The starting design was an 88-residue minibinder that lay against a GreA/GreB family elongation factor from Thalassotalea, mainly through its sixth helix and C-terminal residue. All structures and binding effects here came from computation rather than measurement.

Target sequence: MKQQIINKVIEHLKQELTAISAAAKAAHSAAIDEQSIAETQYDTLAIEASYLAQGQSLRAQQLNQAINQIKSLSLATSNKVTLGSLVHLEQAEQGTQWFMILPAAPGFRCTIEQQEITVITPDSPVGKSLQGKQIDDEITLQLGTRKVSAEIIQLR

Starting design: SRIIEKALRLKREGRSDYKEYIAEKFVNTPVEELRKLDPELAEEKEFVEEHGIDKEEALRILEEVLSQPPVAPEAVYEIRDRLARLLF

The predicted pose of the binder on its target:
Amino acid sequence: MKQQIINKVIEHLKQELTAISAAAKAAHSAAIDEQSIAETQYDTLAIEASYLAQGQSLRAQQLNQAINQIKSLSLATSNKVTLGSLVHLEQAEQGTQWFMILPAAPGFRCTIEQQEITVITPDSPVGKSLQGKQIDDEITLQLGTRKVSAEIIQLR
Amino acid sequence: SRIIEKALRLKREGRSDYKEYIAEKFVNTPVEELRKLDPELAEEKEFVEEHGIDKEEALRILEEVLSQPPVAPEAVYEIRDRLARLLF
């Protein structure tokens, strides 16, 4: 279950990386090949294309770092919620929820074995509420402007 | 996103009304109408409504993304990532 979630998340991040890399190549080509506009505007167009390419490169670097970090995660079960934990919560009057604690892709959803999994990051409001908790712990989730009581019923 | 691209163009031209433009399209335009104009931005507004995210906070995030050097596809990925980090 956890490895399948990891594979879906990595696939998702690689799709974003591919889209950003394609956009970076297009912007770079436009900056190099521009000659159709008045020469007085040439420096402005090249600067804009370079600026866009630099922003794309930074995001691509962050995505590569996230992918590598996720690939290197230990998937071993812990008795406390930590990075790489898969947490099953029972919420009062709202049923159950599965959260996977990962360093990236917050809010990403996938379905594995007919269970909907939501990725959360450890330093988010939901992530902070879960950090270090154990099975049977009751927690308060901060969901936007609302607080919801939940219990950890599985920790994998 | 055509709406994000237009907002960025208005900002680049030095126009001060680019923030009002994005606020009108994101906050004041119903999801059903927004979906016809800009399906990508409509998905972000649906995410905001689904999770009970404060509209003013979501608008500030859009404005922050517009202050960076985004490419149109990257802009929507960055918006979703920042909105999701408010909860997840």

Binder residues Asp81, Ala84 and Arg85 gathered around target Pro106, and binder Tyr77 rested on target Glu16. The binder's Leu87 and Phe88 added packing and backbone hydrogen bonds, while its Arg12, Glu50 and Glu78 formed salt bridges with target Glu48, Arg109 and Arg59, respectively. Each round mutated the baseline, the best design so far. Residues below are the binder's unless labelled as the target's.

Round 1. Once p.Arg12Gln + p.Tyr77Thr was introduced, the predicted interaction persisted largely unaltered, and the baseline stayed. In helix 1, Gln12 gave up the salt bridge to target Glu48 and only grazed target Leu45. In helix 6, Thr77 traded packing on target Glu16 for a hydrogen bond to target Arg59, while Pro73, Glu74 and Asp81 gained contacts. Gains and losses may have cancelled.

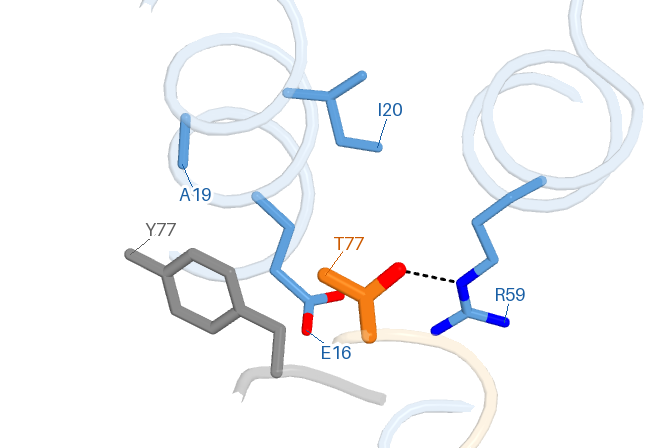
Close-up of p.Tyr77Thr, old side chain gray and new orange, with target Glu16, Ala19, Ile20 and Arg59 in blue. These views use one predicted model apiece and draw its polar contacts as dashes; the text counts only contacts that most of the models share.

Round 2. When p.Leu86Gly was made, predicted recognition of the target deteriorated. Leu86 had only brushed target Pro125, yet the variant could not be placed reliably. Flexible glycine may have destabilised the end of helix 6.

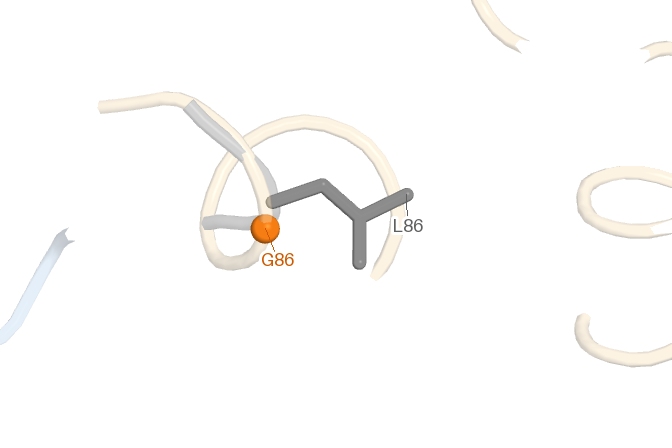
Close-up of p.Leu86Gly, with no target residue near enough to draw.

Round 3. Under p.Phe88Val, the modelled interaction was strongly disfavoured. The terminal Phe88 had nestled against target Pro106, Gly107, Thr118 and Ile120, its backbone hydrogen-bonded to target Thr121 and Ser124. No dependable binding arrangement emerged with valine, which was probably too small to replace the ring.

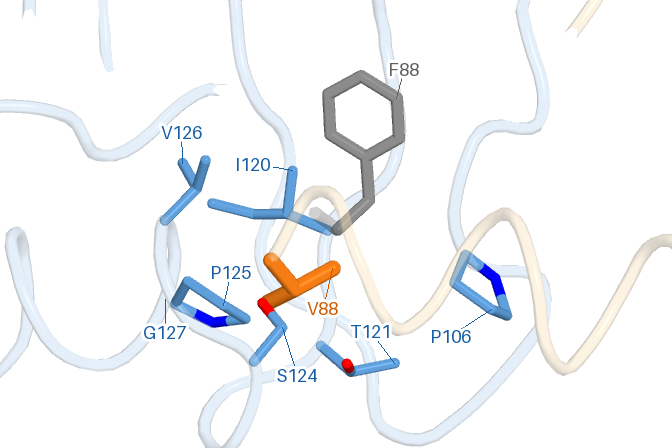
The p.Phe88Val variant laid onto the earlier pose, with target residues including Pro106, Ile120, Thr121 and Ser124.

Round 4. With p.Phe88Thr in place, the binder was predicted to fall far short of the baseline. Its position on the target again became uncertain. Threonine resembles valine in size, suggesting that a hydroxyl could not make up for the missing aromatic bulk.

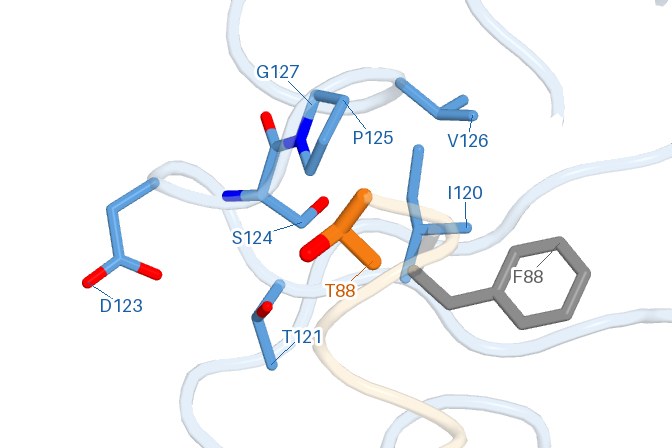
The p.Phe88Thr variant laid onto the earlier pose, with target residues including Ile120, Thr121, Ser124 and Val126.

Round 5. With p.Tyr77Ile, the binder's computed hold tightened. Ile77 kept the contact with target Glu16 and extended it to target Ile20 and Arg59. Pro73 also met target Ala23, and Asp81 gained packing and a salt bridge with target Arg59. A compact hydrophobic side chain apparently fitted this helical surface better than tyrosine. This became the baseline.

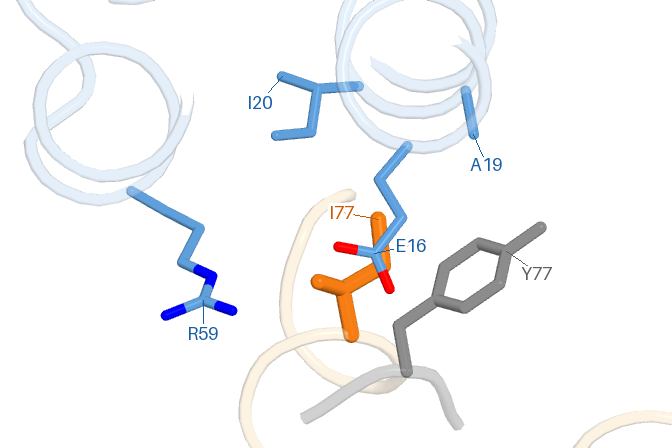
Close-up of p.Tyr77Ile with target Glu16, Ala19, Ile20 and Arg59.

Round 6. Once p.Glu50Asp + p.Ile77Leu was introduced, the predicted interaction weakened. The shorter Asp50, in helix 4, lost the salt bridge to target Arg109. Leu77 retained target Glu16 and Ile20 but missed target Arg59, and Glu74 came away from target Ile20. Either mutation could have been responsible, and neither was kept.

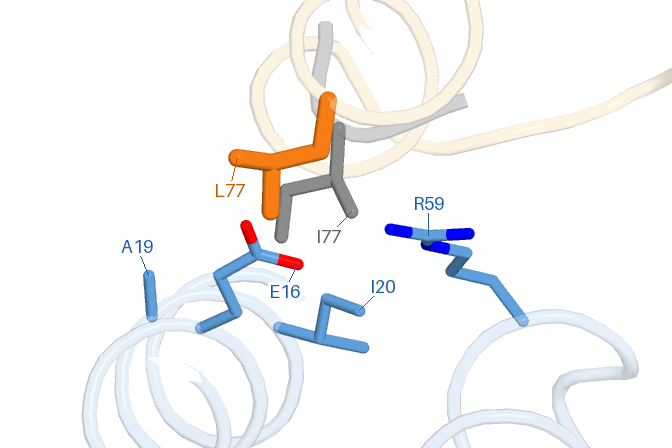
Close-up of p.Ile77Leu with target Glu16, Ala19, Ile20 and Arg59.

Round 7. When p.Pro70Ile was made, modelled recognition improved, and the mutation was carried forward. Loop residue Pro70 had leaned on target Tyr51, whereas Ile70 only skimmed target Glu48 and Leu52. The salt bridge from Arg12 to target Glu48, seen at the start, reappeared. Removing proline's constraint may have let the loop settle, since Ile70's own contacts explained little.

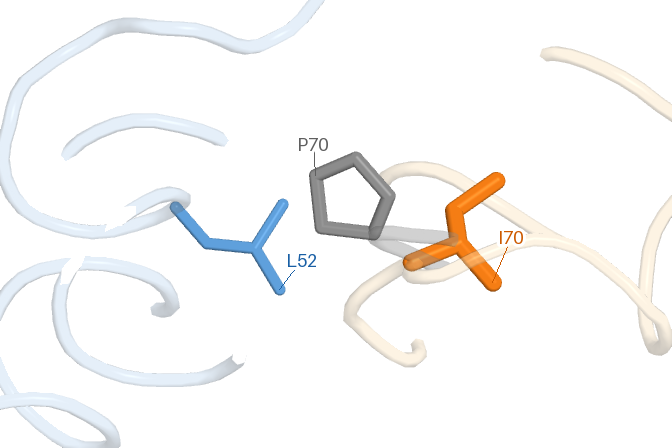
Close-up of p.Pro70Ile with target Leu52, the old binder laid onto the new pose.

Round 8. Under p.Glu78Lys, the computed interaction was heavily disfavoured. Glu78, in helix 6, had paired with target Arg59, and the variant had no trustworthy placement. Reversing the charge probably turned attraction into repulsion.

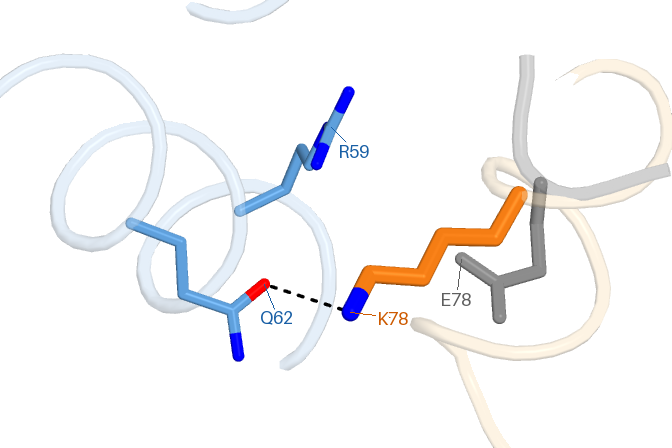
Close-up of p.Glu78Lys with target Arg59 and Gln62.

Round 9. With p.Arg85Val in place, the modelled binder appeared to underperform the baseline by a wide margin. Arg85 had lain against target Pro106, but with valine the complex was poorly defined. Arginine's long aliphatic stem may have supplied packing beyond valine's reach.

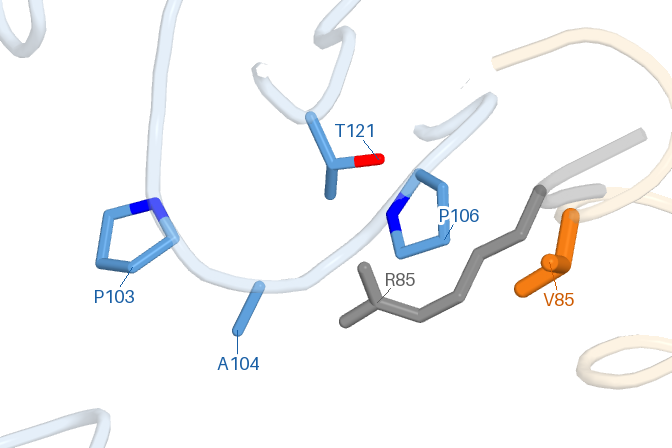
Close-up of p.Arg85Val with target Pro103, Ala104, Pro106 and Thr121.

Round 10. With p.Arg85Ile, the predicted hold loosened sharply. An extra carbon did not restore a credible fit beside target Pro106. Both replacements lacked arginine's length and charge, and their beta branching may also have strained helix 6.

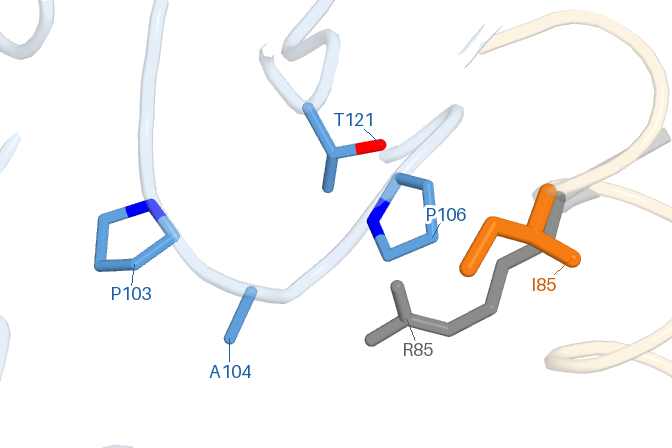
Close-up of p.Arg85Ile with target Pro103, Ala104, Pro106 and Thr121.

Round 11. Once p.His51Ala was introduced, the computed interaction weakened greatly. His51, in helix 4, had lightly touched target Arg109, Leu143, Gly144 and Thr145, while Ala51 made no lasting contact. The binder shifted: Ile70 settled on target Leu52, but Arg12 and Pro69 left target Glu48, and Val71 left target Ala23. Histidine may therefore have helped set the binder's orientation.

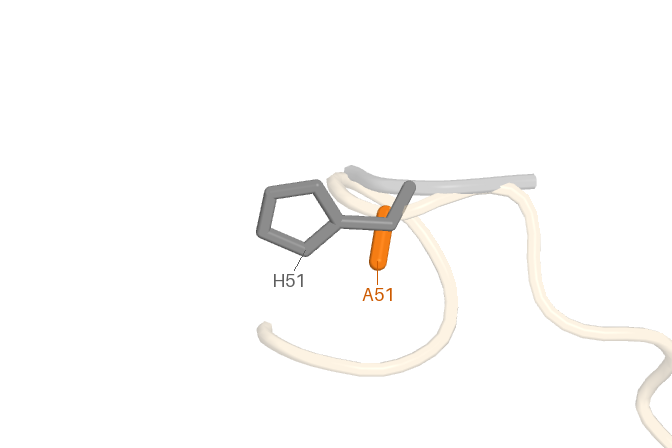
Close-up of p.His51Ala, the old binder laid onto the new pose, with no target residue near enough to draw.

Round 12. When p.Leu86Val + p.Leu87Phe was made, predicted recognition deteriorated. Val86 still brushed target Pro125. Phe87 kept the packing on target Leu143 and Gly144 but lost backbone hydrogen bonds to target Ser124 and Val126. Val71 and Phe88 also lost contact with target Ala23 and Val126, respectively. The bulkier ring may have displaced the helix end, though its effect was not isolated.

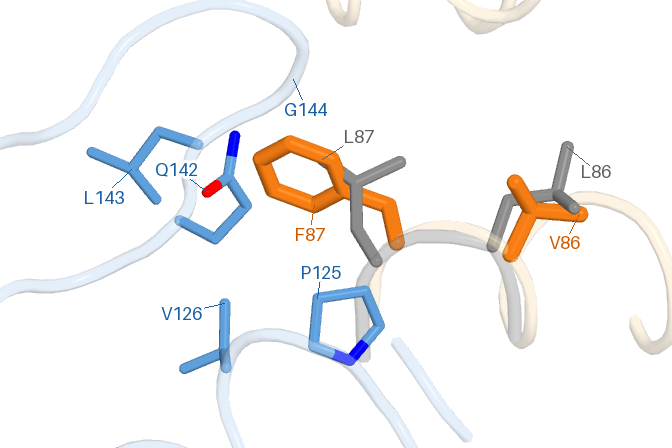
Close-up of p.Leu86Val + p.Leu87Phe with target Pro125, Val126, Gln142, Leu143 and Gly144.

Round 13. Under p.Leu87Met, the modelled interaction was essentially unaffected, so leucine stayed. Met87 preserved the packing on target Leu143 and Gly144 and the backbone bond to target Val126. The bond to target Ser124 disappeared, suggesting that it was dispensable.

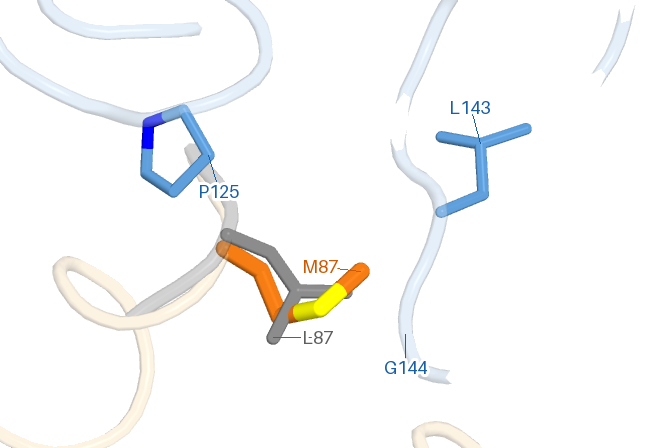
Close-up of p.Leu87Met with target Pro125, Leu143 and Gly144.

Round 14. With p.Glu74Ala + p.Ala84Ser in place, the binder was predicted to roughly match the baseline, which was retained. In helix 6, Ala74 kept target Ile20 but lost the packing on target Arg59 and the hydrogen bond to target Ser57. Ser84 stayed against target Pro106 and added a hydrogen bond to its backbone. Elsewhere, residues 68 to 70 gained contacts around target Gln56 and Arg59, while Arg12 and Pro69 left target Glu48 and Asp81 stopped packing against target Arg59. These exchanges seemed to balance.

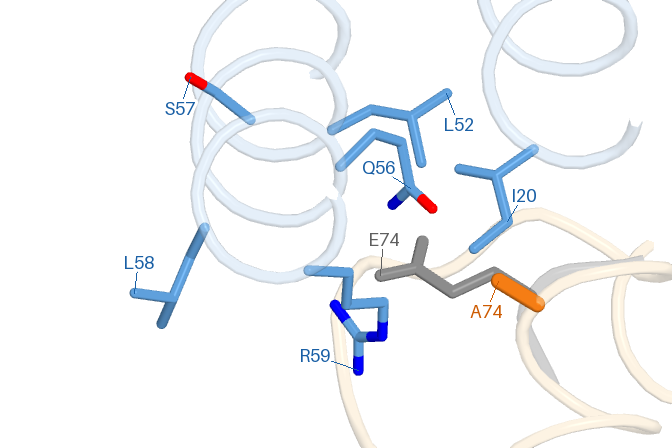
Close-up of p.Glu74Ala with target residues including Ile20, Ser57 and Arg59.

Round 15. With p.Pro73Val + p.Leu87Ile, the computed hold tightened, and both mutations entered the baseline. Val73, in helix 6, covered target Ala19 and Ala23 as proline had. Ile87 kept target Leu143 and the backbone bond to target Val126, but lost target Ser124 and Gly144. His51 gained a backbone-to-backbone hydrogen bond with target Thr145, Arg85 bonded to the backbone of target Pro103, and Phe88 left target Val126. The benefit may have been indirect and could not be assigned to either mutation alone.

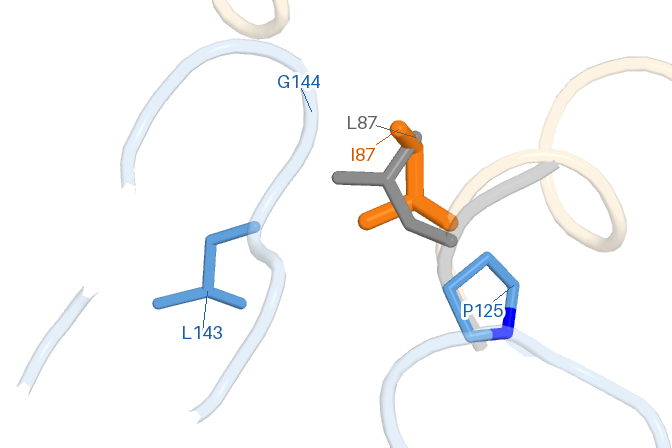
Close-up of p.Leu87Ile with target Pro125, Leu143 and Gly144.

Round 16. Once p.Lys11Arg was introduced, the predicted interaction remained much the same, and lysine stayed. Both side chains formed a salt bridge from helix 1 to target Glu48, so either positive group seemed to serve.

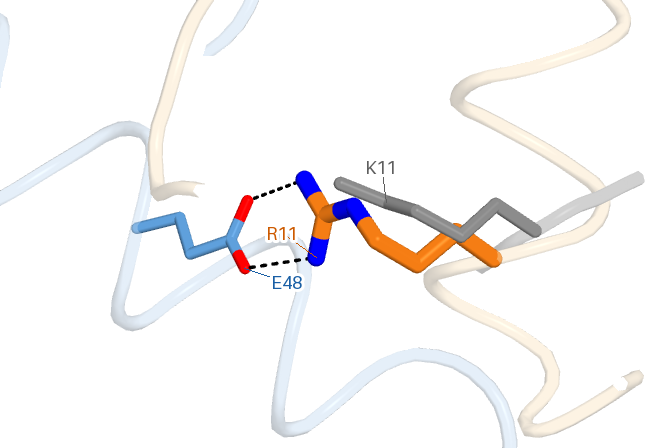
Close-up of p.Lys11Arg with target Glu48.

The best design came from round 15, carried p.Pro70Ile + p.Pro73Val + p.Tyr77Ile + p.Leu87Ile, and was predicted to bind far better than the start, with a confidently modelled interface.

Final design: SRIIEKALRLKREGRSDYKEYIAEKFVNTPVEELRKLDPELAEEKEFVEEHGIDKEEALRILEEVLSQPIVAVEAVIEIRDRLARLIF

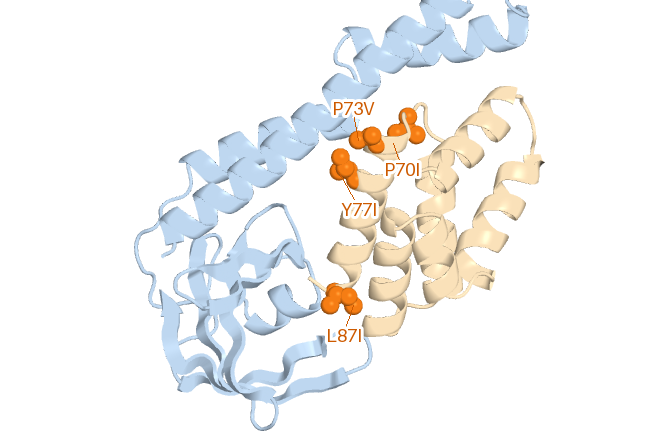
The whole final complex, target pale blue and binder pale orange, with side chains that differ from the start as orange spheres.

Overall, the predictions favoured an interface carried by helix 6 and the terminus: aromatic Phe88 beside target Pro106 and Ile120, long Arg85 against target Pro106, and a non-aromatic hydrophobic residue at 87 with its backbone bonded to target Val126. Around target Arg59, they favoured acidic Glu78 and branched Ile77, supported by Asp81. They also favoured keeping His51 near target Thr145 and isoleucine over proline at 70, while the best design had Val73 on target Ala19 and Ala23 and positive residues facing target Glu48. They argued against charge reversal at 78, short beta-branched residues at 85 or 88, alanine at 51 and glycine at 86, even where the original side chain made only slight contact.